Mutations in a minibinder against a Virgibacillus phosphatase

The target is phosphorylated carbohydrates phosphatase from Virgibacillus.

Target sequence: MNQLKLMIFDMDGLLFDTERIAFQALKKAMKNAGYNLTLDIYRKIIGAGNQEDEKILKSVYGEKFSFNLIVEDYLYESEKVLKNDGLKIMKGVPELLNMLDERKIKKCVASSSSLETIDRYLTMTNLKARFDFYMSGDEVTRGKPHPDIFLEACKRANVTPELAMVLEDSPNGLRAAYQAGINCIVVPDLVEPDEEMYIKTYRVVDSLVEVCDLLTAQESV

Starting binder sequence: SDEGLSPEEREEREENQRRIEELMALAYEAYELLLEAVEDGDAAAVKAEFEAANHYLYQATQAGMPWEDNEEAQAIMKEAIELRQEFKESQ

The predicted pose of the binder on its target:
Amino acid sequence: MNQLKLMIFDMDGLLFDTERIAFQALKKAMKNAGYNLTLDIYRKIIGAGNQEDEKILKSVYGEKFSFNLIVEDYLYESEKVLKNDGLKIMKGVPELLNMLDERKIKKCVASSSSLETIDRYLTMTNLKARFDFYMSGDEVTRGKPHPDIFLEACKRANVTPELAMVLEDSPNGLRAAYQAGINCIVVPDLVEPDEEMYIKTYRVVDSLVEVCDLLTAQESV
Amino acid sequence: SDEGLSPEEREEREENQRRIEELMALAYEAYELLLEAVEDGDAAAVKAEFEAANHYLYQATQAGMPWEDNEEAQAIMKEAIELRQEFKESQ
Repeated sequence: MNQLKLMIFDMDGLLFDTERIAFQALKKAMKNAGYNLTLDIYRKIIGAGNQEDEKILKSVYGEKFSFNLIVEDYLYESEKVLKNDGLKIMKGVPELLNMLDERKIKKCVASSSSLETIDRYLTMTNLKARFDFYMSGDEVTRGKPHPDIFLEACKRANVTPELAMVLEDSPNGLRAAYQAGINCIVVPDLVEPDEEMYIKTYRVVDSLVEVCDLLTAQESV
Repeated sequence: SDEGLSPEEREEREENQRRIEELMALAYEAYELLLEAVEDGDAAAVKAEFEAANHYLYQATQAGMPWEDNEEAQAIMKEAIELRQEFKESQ
């Protein structure tokens, strides 16, 4: 921690409460198509990837299920939820960004979302200027759980993986950091850590407030 | 196993293996202390010893321990998770 030069932030479920928005929108879009999405089923597809998501849903709802039939409703419902409820910043984000600024630690966003979505969410929340740069999964050959996005973030920051830290909420994000040789702090959102997650993570914390506490404890020594 | 390694590469592998063995022993010790903390009802010690067990196992993976092939590491972490959960439910 006291040699840290780069903090790499995931976006969804880590900076912003976007898993709630995604669940609400998908549940409504699926209901319109005649399917009942439960939170338990949604938890199974979080971080599984688009191909695995459809396989899981077909195993539950039948082979006729297809994302193609619901995608327009999903996008419409997503916008409606975002417009009505706004975008919530997760606990500890402003405090951690302030602490990183004080310590002159570089900060970036590395997200599987499109660059347009990342830019939009950072702009909506007035956080865009707080980051040195941000990256989309669309900018690398292989998405999470492959390490590509985190290795590219280190390269852009001119920081070796050993001097970086990833903040993630997802199993695939953790696996990507682990494969990159980058320490990862997991902040669980909807998925509870199992033994694989614990063994591959530097620390599991309840919120980014605890990341602030870790940085303070390193300074005290 | 060691075929094709330089002398320097062999020494590094041996040092990593010794480091892994030390970390596994520390993880097991932390697990035993976790058991004691749970029996004592000491919530602060439960938190500290759980984090220690996790930390030592994580460092072992960083030294090259293959998680998938180490049944002892898997068992330590799984049992630690279960103990902490049982403790939380008893509070």

All structures and outcomes here are computed predictions, not laboratory measurements.

1. N54Q lengthens the binder's Asn54, in helix 2, which rests against target Tyr198 and hydrogen-bonds to its backbone. The modelled interaction gets stronger, and this variant becomes the reference, the design on which mutations are built and judged until another surpasses it. Gln54 keeps both contacts and adds a hydrogen bond to the backbone of target Thr201, probably because the extra methylene extends the amide's reach.

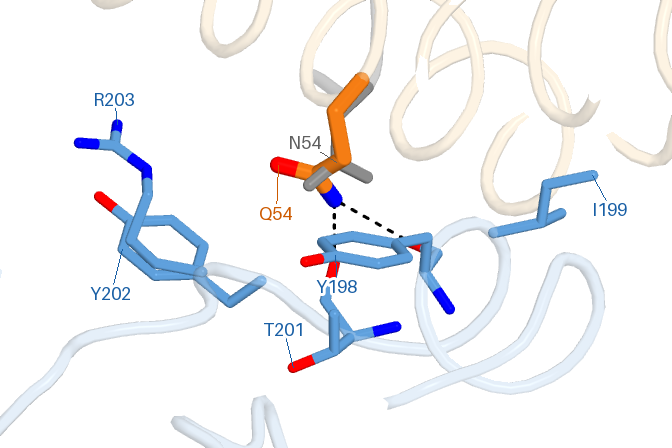
N54Q is shown with the old side chain in gray, the new one in orange, and target residues including Tyr198 and Thr201 in blue. In every panel, a dashed line is a polar contact in that particular model; some don't hold up in repeat predictions, and the text doesn't count them.

2. L57E puts an acid in place of Leu57, a helix 2 residue that grazes target Ile199. Predicted affinity is lower. Glu57 makes the same slight contact, and binder Thr61 now meets target Tyr178. A likely cost is holding a carboxylate beside a hydrophobic side chain that cannot compensate its charge.

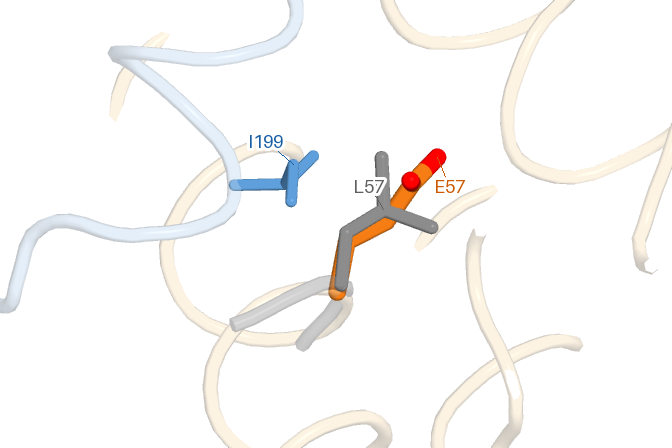
L57E is shown beside target Ile199.

3. T61V replaces the hydroxyl of Thr61, which lies against target Ile199 from helix 2, with a methyl group. The variant is predicted to bind more weakly. Val61 only brushes target Tyr178 and Ile199. Binder Trp67 loses target Glu196, although binder His55 gains a hydrogen bond to the backbone of target Tyr202. A looser local fit may be responsible.

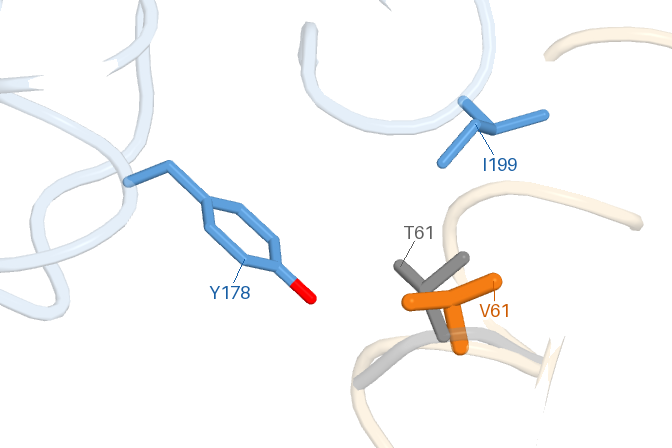
T61V is shown with target Tyr178 and Ile199.

4. I81K introduces a positive charge in helix 3, where Ile81 contacts target Glu195 and Tyr198. By the model, this variant is less likely to bind. Yet Lys81 retains both contacts, forms a salt bridge with Glu195 and hydrogen-bonds to the backbone of target Pro193. These polar bonds may not repay the loss of a branched hydrophobic group beside the tyrosine ring.

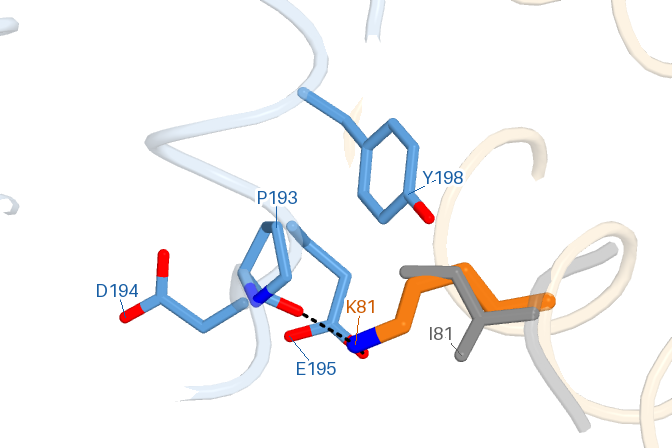
I81K appears with target Pro193, Asp194, Glu195 and Tyr198.

5. N70D turns an amide into an acid at Asn70, a helix 3 residue with no persistent target contact. Predicted affinity is essentially unchanged, and the mutation is not kept. Asp70 also lacks a steady partner, which probably explains the indifference, although binder Ile81 picks up a contact with target Asp194.

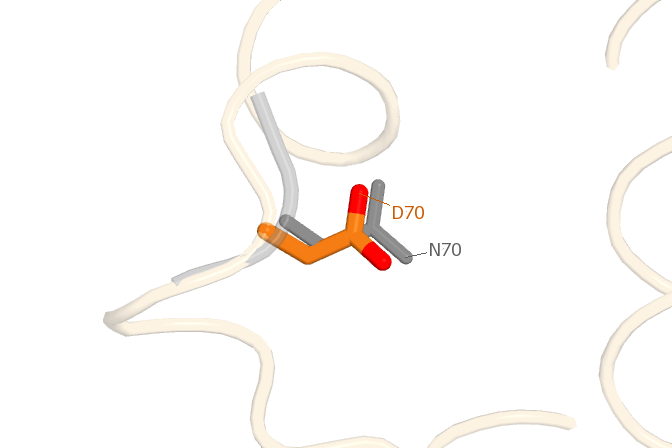
N70D is shown with no target residue near enough to draw.

6. K47D reverses the charge of Lys47 in helix 2, which forms a salt bridge with target Glu210. The modelled interaction stays about as strong, so the reference stands. Asp47 has no lasting target contact, while binder Thr61 gains one with target Tyr178. The salt bridge seems to contribute little, as is common for ion pairs exposed to water.

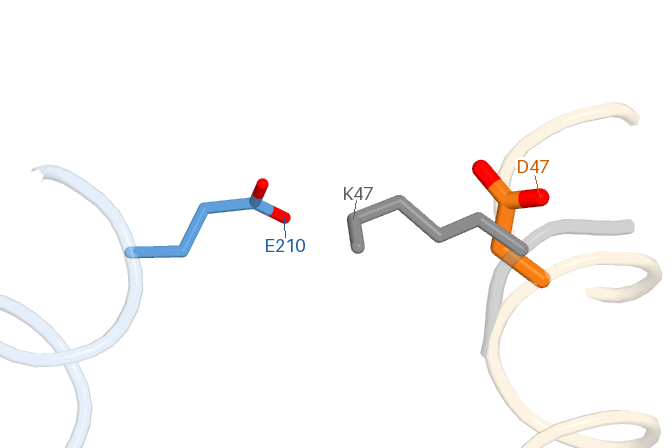
K47D is shown with target Glu210.

7. T61R places a long, charged side chain where Thr61 meets target Ile199. The modelled interaction gets weaker. Arg61 still contacts Ile199 and hydrogen-bonds to target Tyr178, but binder Met77 loses Ile199 and binder Trp67 loses target Glu196. Disturbed packing may outweigh the new bonds here and at binder Lys47 and His55, though the contacts alone do not settle the cause.

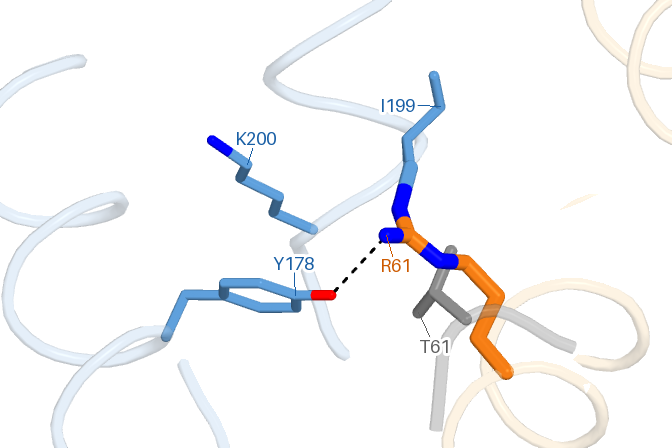
T61R appears among target Tyr178, Ile199 and Lys200.

8. F50W+I81V enlarges Phe50 in helix 2 and shortens Ile81 in helix 3. Both original residues lie against target Tyr198, and Ile81 also meets target Glu195. Predicted affinity is lower than for the reference. The new side chains keep those partners and Trp50 reaches target Val204, but binder Arg84 loses its hydrogen bond to Tyr198. The fit around that tyrosine probably suffers, through either mutation or both.

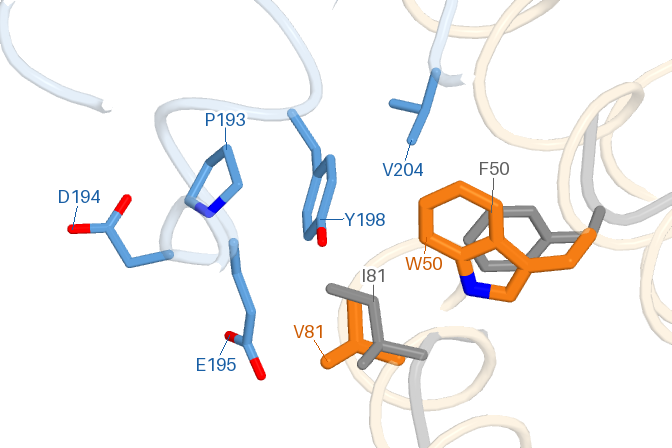
F50W+I81V is shown with target residues including Glu195, Tyr198 and Val204.

9. K47E+F50Q+Q54N alters three helix 2 residues: Lys47, paired with target Glu210; Phe50, against target Tyr198; and Gln54, bonded to the target backbone at Tyr198 and Thr201. The variant is far less likely to bind, by the model. No reliable binding arrangement emerges, so its contacts cannot be read. Giving up an aromatic ring and the longer amide together plausibly undermines the hold on Tyr198.

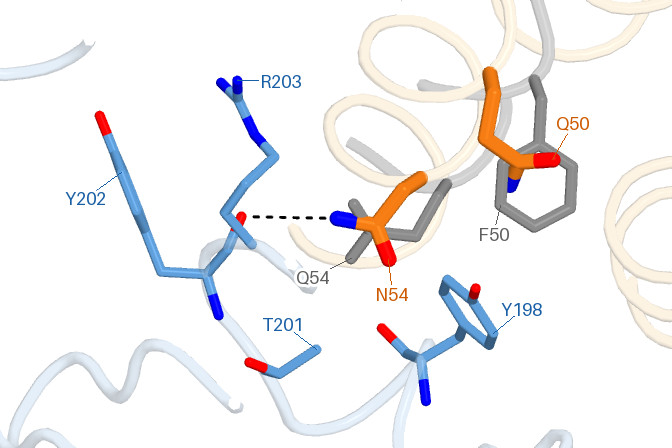
The F50Q and Q54N mutations appear with target Tyr198, Thr201, Tyr202 and Arg203.

10. E68Y puts an aromatic ring in a binder loop, where Glu68 lightly touches target Lys200. The result is predicted to bind more weakly. Tyr68 merely skims target Glu196 and Lys200, and binder His55 gains a hydrogen bond to the backbone of target Tyr202. The mutation may surrender a loose charge attraction without finding a surface for the ring.

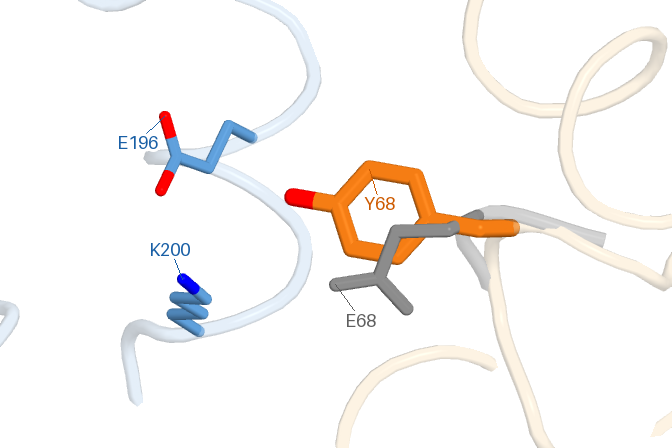
E68Y is shown near target Glu196 and Lys200.

11. T61I substitutes a larger hydrophobic residue for Thr61, next to target Ile199. Predicted affinity holds about level, and the reference keeps threonine. Ile61 maintains the contact. Binder Met77 and Trp67 lose some packing, while binder Lys47 pairs with target Asp206 and binder His55 hydrogen-bonds to target Tyr202 and Arg203. Gains and losses may cancel, but similar shifts accompany T61R, so they do not fully explain the outcome.

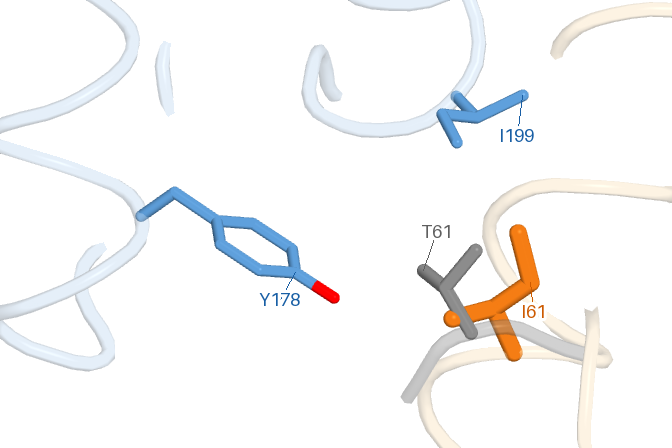
T61I appears beside target Tyr178 and Ile199.

12. H55Q exchanges the ring of His55, which leans on target Tyr202 from helix 2, for an amide. The modelled interaction is about the same, and the variant is set aside. Gln55 hydrogen-bonds to the Tyr202 backbone, binder Glu68 forms a salt bridge with target Lys200, and binder Ile81 reaches target Asp194. This looks like an even trade for the ring contact.

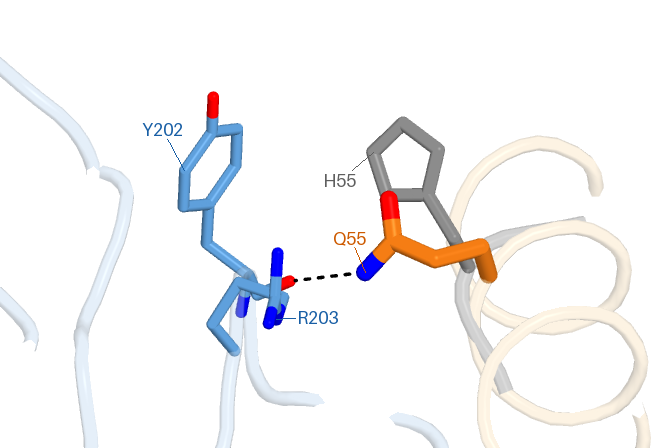
H55Q is shown with target Tyr202 and Arg203.

13. M77L+K78I+I81E changes three helix 3 residues that all contact target Glu195. Met77 and Ile81 also meet target Tyr198, and Met77 reaches target Ile199. Predicted affinity is much lower. Leu77 no longer reaches Ile199, Ile78 scarcely meets Glu195, and Glu81 retains only a slight contact with Tyr198. Thinner packing and a more negative surface facing Glu195 are likely causes, although the three effects cannot be separated.

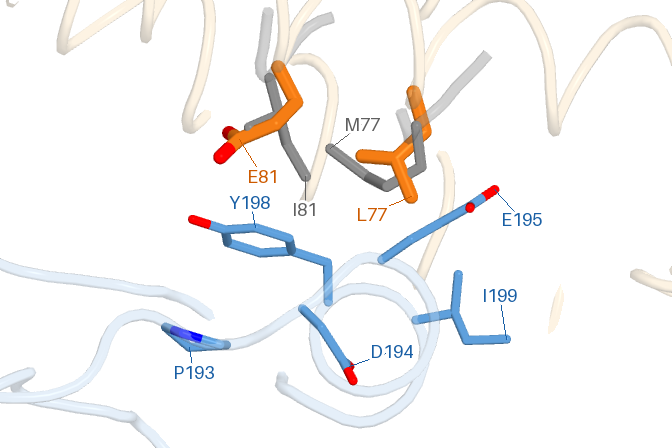
The M77L and I81E mutations appear with target residues including Glu195, Tyr198 and Ile199.

14. Q54I+Y58Q+T61M remodels helix 2. Gln54 bonds to the target backbone at Tyr198 and Thr201, and Thr61 touches target Ile199. Tyr58 hydrogen-bonds to target Asn183 and lies across target Lys200, Thr201 and Tyr202. The modelled interaction weakens. Ile54 and Met61 keep the packing at their positions, and Gln58 takes over the backbone bonds. However, the tyrosine's broad contact disappears, as does the bond from binder Arg84 to Tyr198, and these losses may together account for the decline.

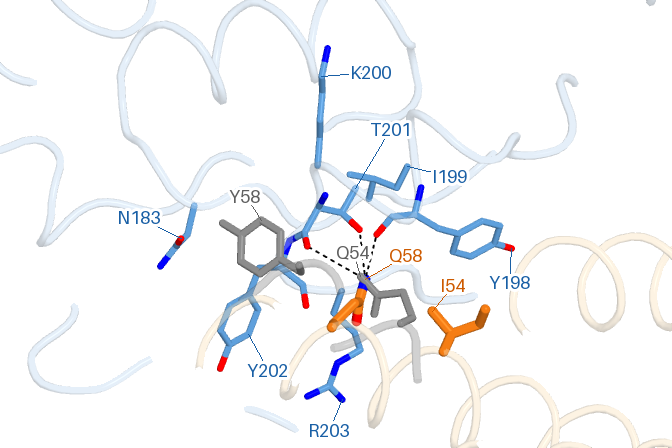
The Q54I and Y58Q mutations are shown with target Asn183 and the stretch from Tyr198 to Arg203.

15. T61S+A73L+Q74R trims Thr61, which rests on target Ile199, and enlarges Ala73 and Gln74 in helix 3, which just reach target Ile199 and Glu195, respectively. The variant is predicted to bind more tightly and becomes the reference. Ser61 hydrogen-bonds to the Ile199 backbone, Leu73 settles against that residue, and Arg74 brushes both Glu195 and Ile199. Fuller engagement of Ile199 is a plausible reason, but the credit belongs to the set.

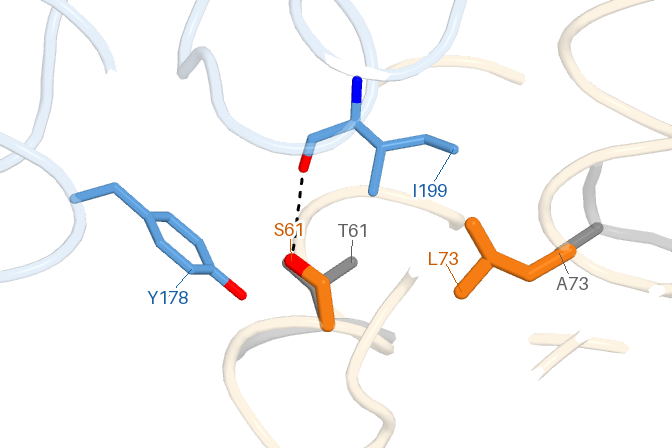
The T61S and A73L mutations appear with target Tyr178 and Ile199.

16. W67Q+E86Q replaces the loop residue Trp67, which spans target Glu195, Glu196, Ile199 and Lys200, and Glu86 in helix 3, which has no steady target partner. Predicted affinity is higher, and both mutations join the reference. Neither glutamine makes a lasting target contact. Instead, the backbone of binder Ser61 hydrogen-bonds to target Tyr178, binder Gln62 bonds to target Asn183, and binder Arg74 closes on Glu195, while binder His55 leaves target Tyr202. Removing the bulky indole may let neighbouring residues seat better, though W67Q is not tested alone.

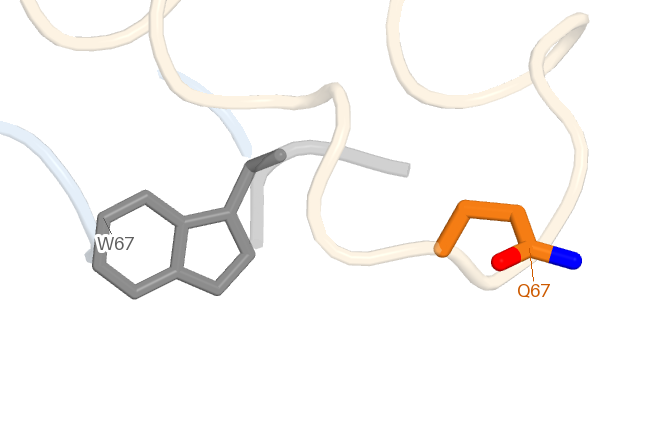
W67Q is shown with the old binder overlaid on the new pose and no target residue near enough to draw.

17. Y58R puts arginine in place of Tyr58, the helix 2 residue that bonds to target Asn183 and covers target Lys200, Thr201 and Tyr202. The modelled interaction gets far weaker, and the mutation is dropped. Arg58 contacts target Ile199 and Tyr202 but misses Asn183. Binder Ser61 and Gln62 also lose their hydrogen bonds to the target, while binder Arg74 gains a salt bridge with target Glu195. The tyrosine thus appears to position this whole stretch of helix.

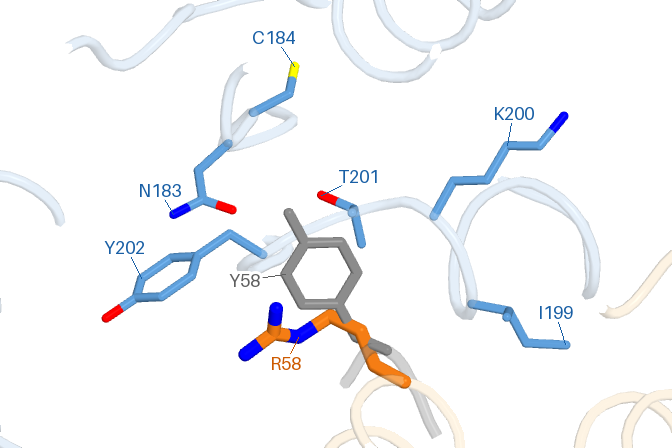
Y58R is shown with target residues including Asn183, Ile199, Lys200, Thr201 and Tyr202.

The best design is variant 16, which carries N54Q+T61S+W67Q+A73L+Q74R+E86Q. It is predicted to bind far more tightly than the starting binder, and its interface is modelled with confidence.

Final binder sequence: SDEGLSPEEREEREENQRRIEELMALAYEAYELLLEAVEDGDAAAVKAEFEAAQHYLYQASQAGMPQEDNEELRAIMKEAIELRQQFKESQ

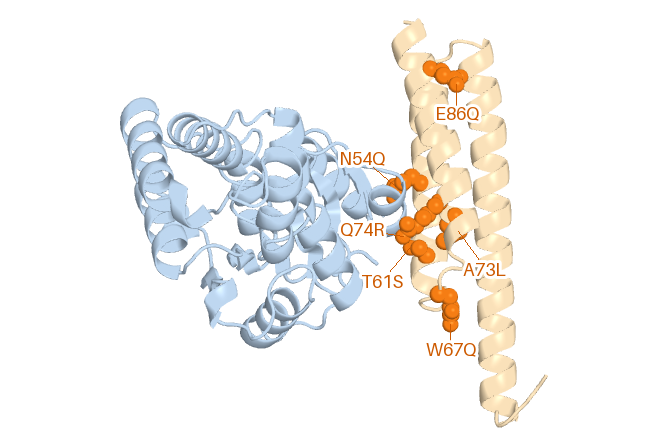
The final complex is shown with the target in pale blue, the binder in pale orange, and side chains that differ from the start as orange spheres.

Against this target, the predictions favor a binder whose helices 2 and 3 pack around target Tyr198 and Ile199 and hydrogen-bond to the nearby backbone. Binder Phe50, Met77 and Ile81 give Tyr198 aromatic and aliphatic partners, with Arg84 adding a hydrogen bond, while binder Leu73 and Met77 supply hydrophobic cover for Ile199. For polar contacts, the predictions favor the reach of glutamine at binder position 54 and a tyrosine at 58, which combines broad packing with a bond to target Asn183. A small hydroxyl side chain at 61, leucine at 73, arginine at 74 and glutamines at 67 and 86 are supported only in combination.

The predictions disfavor an acid at binder position 57, a charge at 81, valine or arginine at 61, tyrosine at 68, and variants that replace Phe50 or Tyr58. The single mutations at 47, 55 and 70 make little difference. A new salt bridge is no guarantee of higher predicted affinity, which appears to depend more on a close fit along target Tyr198 to Tyr202.